The target was a STAS/SEC14 domain-containing protein from Polyangium.

Target sequence: MDPLDAPTPSWEIGRHLVRWERPDLVFLTLRGPTSAAEAMRIRAIYAEIGERVGPYHVVFDASELVFIEAGSRAAWTRADKPYPFRSVLVFGANFSTRAVIMTVYRAGRLVAPSLFEFHFEFVSTEVEARARIDEFRSRAG

Starting minibinder: SAEARRRFRDRYLARVARIVVDIVRDRLRQLGLSGGERGERIVARVRDEVLVPMAVELEAELDRLQ

The two are predicted to dock like this:
Amino acid sequence: MDPLDAPTPSWEIGRHLVRWERPDLVFLTLRGPTSAAEAMRIRAIYAEIGERVGPYHVVFDASELVFIEAGSRAAWTRADKPYPFRSVLVFGANFSTRAVIMTVYRAGRLVAPSLFEFHFEFVSTEVEARARIDEFRSRAG
Amino acid sequence: SAEARRRFRDRYLARVARIVVDIVRDRLRQLGLSGGERGERIVARVRDEVLVPMAVELEAELDRLQ
């Protein structure tokens, strides 16, 4: 069965997890380093979800993220369309990881602003991320 | 030791900077801006507006943790 046909689609890419909580939330967990192949696979998944439902919210668990060297380069150099995100809420990153993530995001907005039009925010916990998304959903309605 | 921590920090910052600059230059190449004045101005802006402030903030935070 195609994972996209499942009631609660999920993908395991190496140690990483993508879970689609229909219709408009994707939960992303990155554990350890991310290879270029893994990053491209994850990009393909989020692009396919976006084709089905339009822009959506991402909750990004960065608590076990080690570094972004190879994965960030692949994600950046292969992206030729705007990310299908309405917002990205990141939790769990330690200070140095948070600094790297923020630096990559800000550089992206400087170089290719049309690809990074989504809301980006660090939060403390998953619960806060979900509450923030509920606020965004209320405003959209 | 203090010197060993400084060397690790400096290598980490240099590694992050190289990754970000490589990403930026690859994107500029895709946009047809590599090798020109406009592309180099964009790289300089990334360095000055993103990488330098990140390095200053990271160094300040690491100093607070010691």

All structures and binding outcomes here were computed predictions, not measurements.

## Mutant 1: Y12D and L58F

Swapping in Y12D and L58F left predicted binding about the same. On the binder's first helix, Y12 had rested against target V100, whereas the short, charged aspartate only grazed target S96. On the second helix, F58 kept the leucine's contact with target F95 and also reached A99. A loss at one position may have offset a gain at the other, but neither swap was tested alone. The starting design remained the reference.

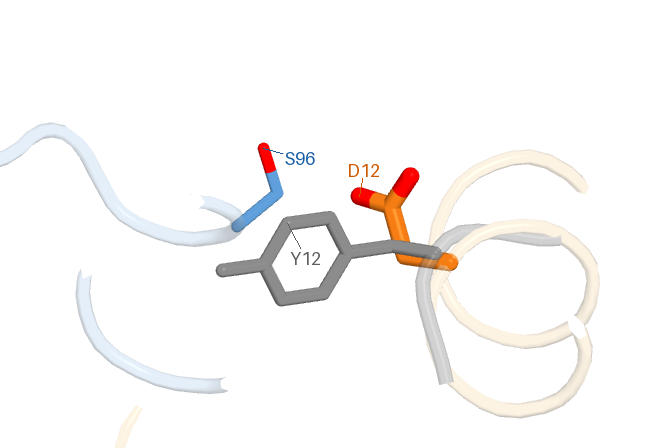
Y12D near target S96, with the old binder laid onto the new pose, the old side chain in gray, the new one in orange and the target in blue. These views use one predicted model apiece and draw its polar contacts as dashes; the description keeps to bonds found in a majority of the models.

## Mutant 2: R15M and I23L

R15M with I23L, both on the first helix, was neither superior nor inferior by the score. Position 15 only skimmed the target as either arginine or methionine. I23 had nestled against target S72, R73 and W76, while the differently branched leucine met T77 instead. Binder Q30 also lost its hydrogen bond to the backbone of target T77. Neither swap was kept.

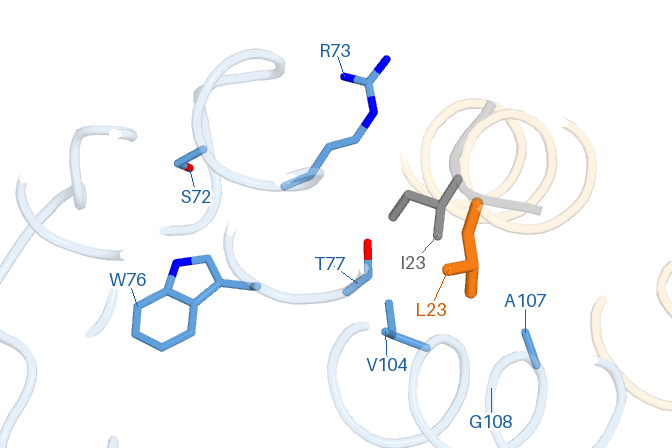
I23L among target S72, R73, W76, T77 and nearby residues.

## Mutant 3: V50I

V50I made no real difference to predicted binding. The valine, on the second helix, lay against target T103 and R106, and isoleucine's extra carbon extended that contact to A107 and L110. Meanwhile, binder Q30 again lost its hydrogen bond to the target backbone. There seemed to be room for a larger hydrophobic residue but no net reward, and V50 stayed.

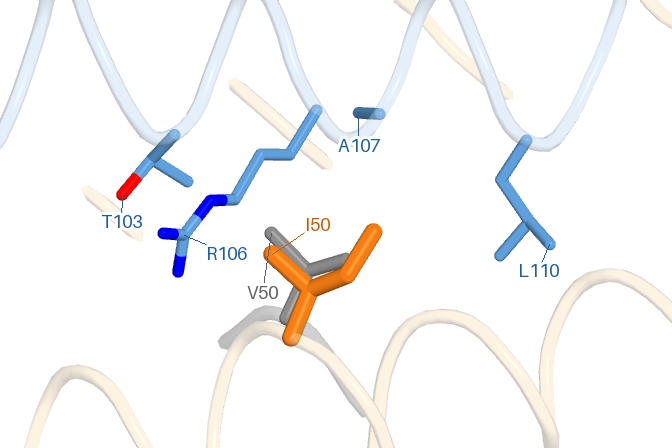
V50I beside target T103, R106, A107 and L110.

## Mutant 4: I23R and L51F

Together, I23R and L51F were predicted to impair binding. In the reference, I23 sat against target S72, R73 and W76, and L51 on the second helix just brushed target T103. The mutant could not be placed reliably, so its contacts were unknown. A positive charge near target R73 was a plausible problem, though the bulkier ring at binder position 51 could also have been responsible. Both swaps were dropped.

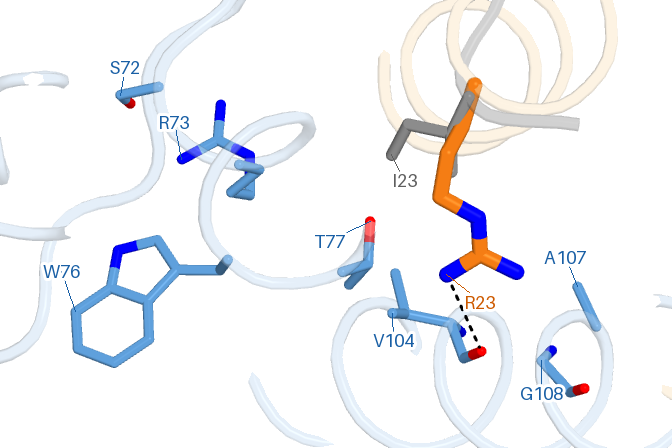
I23R with target residues including S72, R73, W76 and T77.

## Mutant 5: E61V

With E61V, the design came out about level by the score. Near the end of the second helix, E61 leaned on target F95, and valine did likewise. Glutamate's methylene groups can already cover part of an aromatic ring, which may be why a fully nonpolar replacement added little. The reference was unchanged.

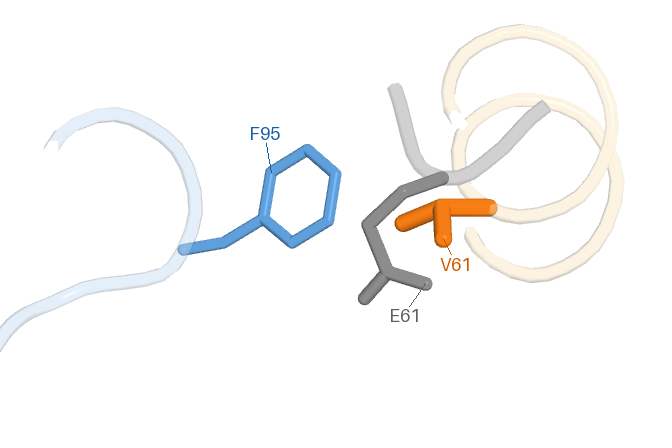
E61V next to target F95.

## Mutant 6: I23Y

I23Y was predicted neither to boost nor to diminish binding. Tyrosine traded the isoleucine's contacts with target S72, R73 and W76 for T77, V104 and G108, where glycine's lack of a side chain may have made room for the ring. Binder V46 came away from target L110. The swap was not kept, but it suggested that bulk alone was tolerable at position 23.

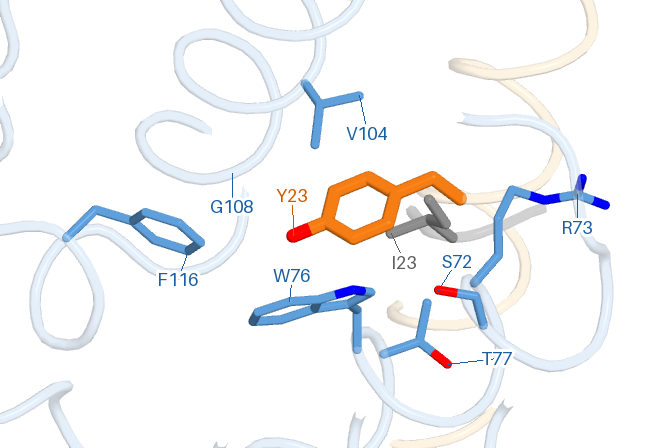
I23Y amid target residues including R73, W76, T77, V104 and G108.

## Mutant 7: D22Q

Predicted binding held steady with D22Q. On the first helix, D22 had formed a salt bridge with target R73, which the neutral glutamine hardly reached. That charge pair apparently contributed little, as often happens when water competes for both partners. The reference retained D22.

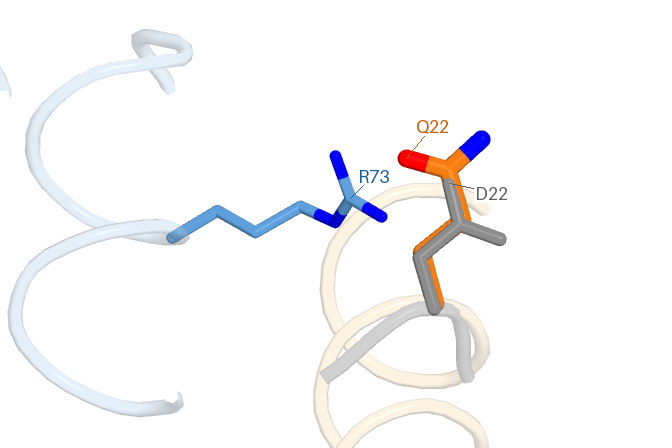
D22Q alongside target R73.

## Mutant 8: R15L and Q30E

The pair R15L and Q30E was inferior by the score and was discarded. R15 had made only glancing contact with target F67, while Q30, late in the first helix, lay on target T77 and hydrogen-bonded to its backbone. No trustworthy pose emerged for the mutant. Glutamate cannot donate a hydrogen bond as glutamine can, but earlier mutants had lost that bond without penalty. The added negative charge or the leucine at position 15 may therefore have mattered more.

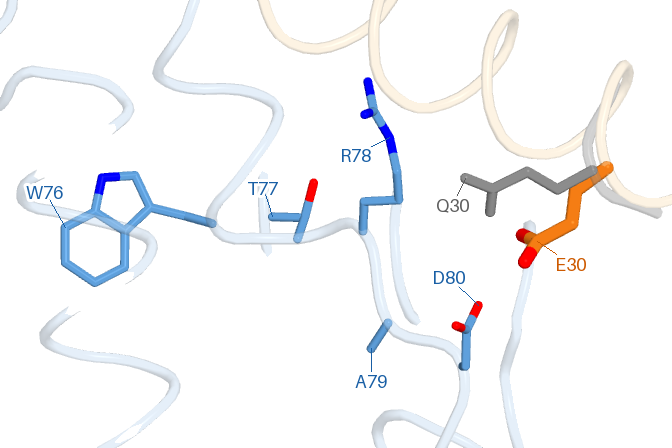
Q30E by the target stretch from W76 to D80.

## Mutant 9: R15M and E57R

Combining R15M with E57R was predicted to diminish binding. Both original residues were peripheral, with R15 grazing target F67 and E57, on the second helix, grazing target F95. The mutant's placement was too uncertain to read contacts from. Since R15M had been tolerated alongside I23L, suspicion fell on the charge reversal, which might have repelled nearby target R106. Neither swap went forward.

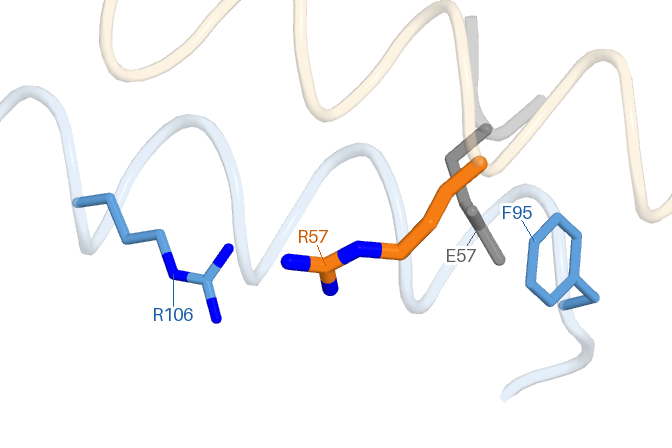
E57R with target F95 and R106.

## Mutant 10: E57D

E57D had no appreciable effect on predicted binding. Aspartate kept the negative charge on a shorter side chain and, like glutamate, made only marginal contact with target F95. This fitted the idea that charge mattered more than length here, without proving it. The starting design was still the reference.

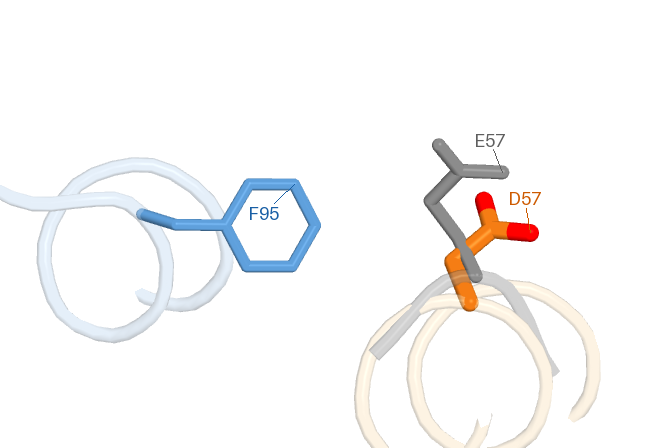
E57D near target F95.

## Mutant 11: M54Q and V56A

M54Q and V56A, both on the second helix, were together predicted to improve binding. M54 had simply rested on target T103. Glutamine fitted against M102, T103 and R106 and formed hydrogen bonds with T103 and R106. Position 56 had no consistent target contact before or after. Elsewhere, binder E57 gained a salt bridge to target R106, and binder V16 picked up target T103 as binder V50 let go of it.

Glutamine has roughly methionine's reach but ends in an amide, which suits a threonine hydroxyl and an arginine. That made M54Q the likelier contributor, although alanine favors helices more than valine does and could have helped indirectly. Both swaps were carried into the new reference.

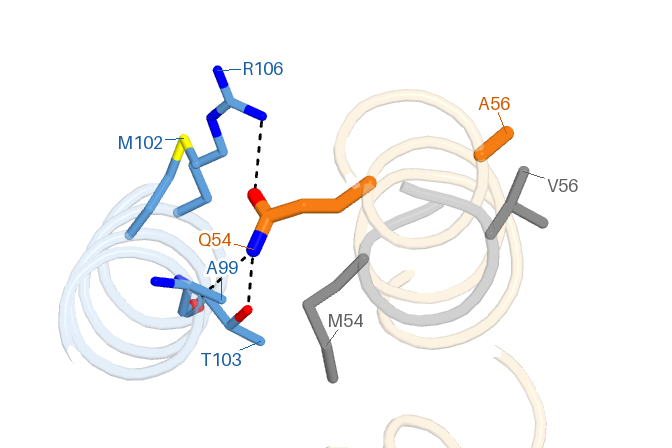
M54Q and V56A, with target A99, M102, T103 and R106.

## Mutant 12: V24Y and V46F

Adding V24Y and V46F left the design roughly tied with the new reference by the score. On the first helix, V24 had touched target V111. Tyrosine spread over V104, A107, G108, V111 and F116 and hydrogen-bonded to the backbone of V104 and G108. On the second helix, position 46 shifted from target L110 to A107 and V111.

However, binder Q54 lost its hydrogen bond to target R106, and binder L58 left target A99. The rings may have gained local contact at the expense of the fit farther along, and they were not kept.

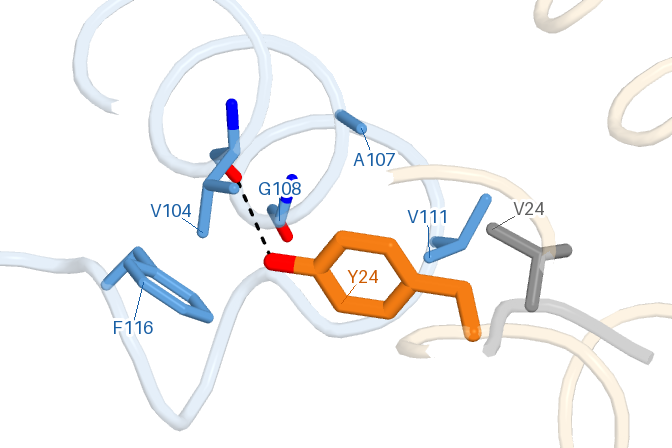
V24Y against target V104, A107, G108, V111 and F116.

## Mutant 13: V24A

V24A was predicted to boost binding by a large margin. Valine had pressed on target V111, which alanine scarcely reached, so the local contact did not explain the gain. Around it, binder I19 gained target T103, binder I23 gained target A107, and binder R27 moved its hydrogen bond from the backbone of target A79 to that of V111. Binder V20 and R45 lost their contacts with target T103 and L110, respectively.

One reading is that the small, helix-friendly residue let the first helix settle differently against the target, which neither valine nor tyrosine may have allowed. This mutant became the reference.

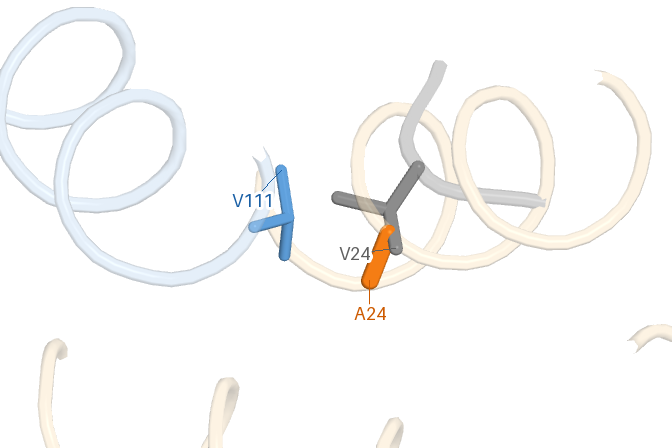
V24A opposite target V111.

## Mutant 14: Y12F

Y12F was far inferior by the score. In the current reference, Y12 lay against target F95 and A99, and phenylalanine kept both while adding S96. Farther off, binder V46 lost target V111, binder P53 lost target R106, and binder R29 came close to the like-charged target R78.

The swap removed only a hydroxyl, and no hydrogen bond from that group to the target had been seen. A wider shift in the pose may have been responsible, since the local contacts offered no explanation. Y12 stayed.

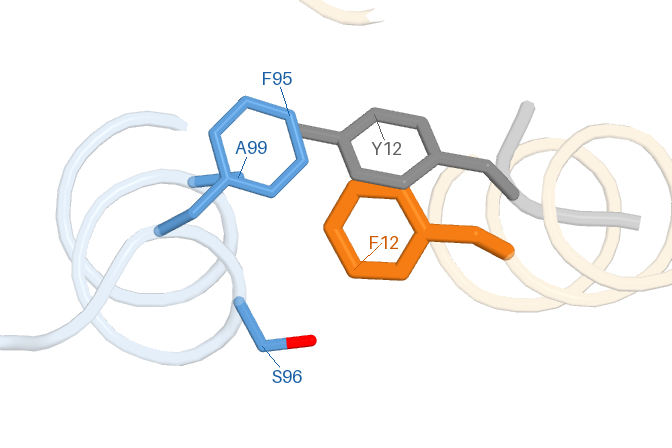
Y12F beside target F95, S96 and A99.

## Mutant 15: Q54V

On its own, Q54V was predicted to impair binding. Q54 had been hydrogen-bonding to target T103, R106 and the backbone of A99 while touching M102. Valine preserved only the M102 contact, and a salt bridge gained between binder D22 and target R73 did not make up the difference. This supported the inference that the site favored a long polar side chain over a hydrophobic one, whether valine or methionine. Q54 was retained.

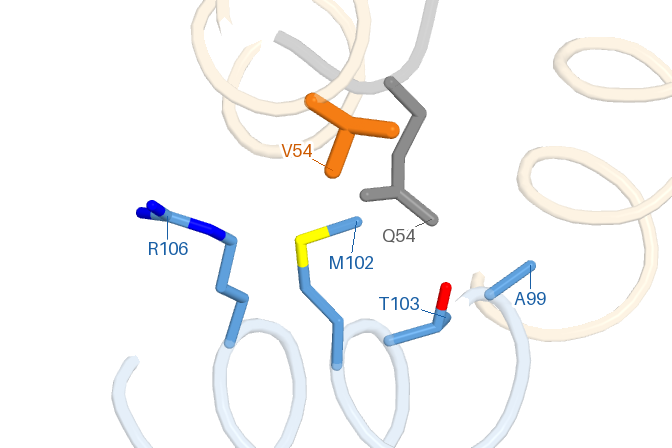
Q54V among target A99, M102, T103 and R106.

## Mutant 16: V46L

V46L was predicted to diminish binding sharply. Leucine kept the valine's contacts with target L110 and V111 and added A107, so lost local packing was not the explanation. Other contacts appeared too, including binder F8 on target F95, but binder P53 separated from target R106, as it had with Y12F. The longer side chain may have nudged the second helix out of position. Phenylalanine had been tolerated here, though only alongside V24Y and before V24A rearranged the interface. The swap was rejected.

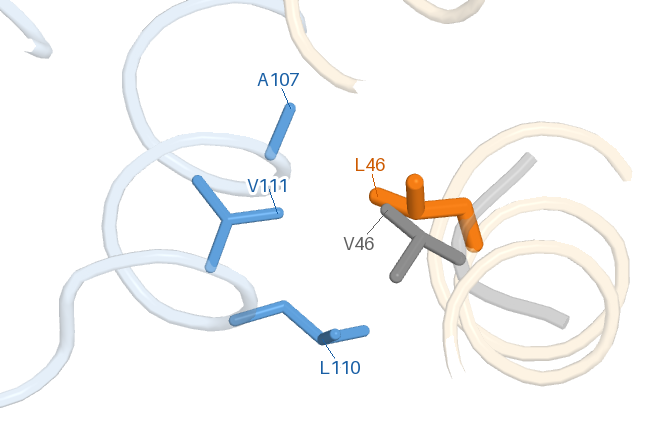
V46L next to target A107, L110 and V111.

## The final design and what the target favored

The best design overall was mutant 13, which carried V24A, M54Q and V56A. It was far superior to the start by the score, and its interface was modelled with confidence.

Final sequence: SAEARRRFRDRYLARVARIVVDIARDRLRQLGLSGGERGERIVARVRDEVLVPQAAELEAELDRLQ

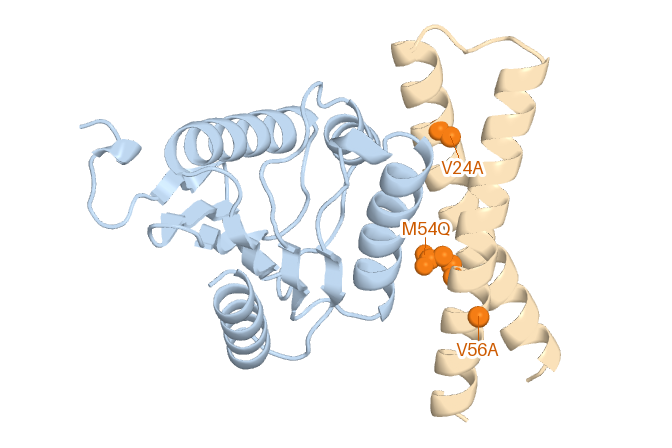
The whole final complex, with the target in pale blue, the binder in pale orange and the side chains changed by V24A, M54Q and V56A as orange spheres.

On the binder's first helix, the predictions favored tyrosine at 12 against target F95 and A99, and a small alanine at 24 facing target V111. Between them, binder V16, I19 and I23 formed a hydrophobic ridge over target V100, T103, V104 and A107. Binder R27 hydrogen-bonded to the backbone of target V111, while binder D26 and Q30 engaged target R78, although none of these three was tested alone.

On the second helix, they favored a compact valine at 46 against target L110 and V111, and a glutamine at 54 able to hydrogen-bond with target A99, T103 and R106. An acidic residue at 57 complemented target R106, and binder L58 and E61 covered target F95.

The predictions argued against phenylalanine at 12, leucine at 46 and a hydrophobic residue at 54. Arginine at 23 or 57 and glutamate at 30 also looked risky, though each was seen only in a double mutant. Extra bulk and extra contacts did not by themselves improve predicted binding. The gains came with matching the target's polar groups and trimming a side chain.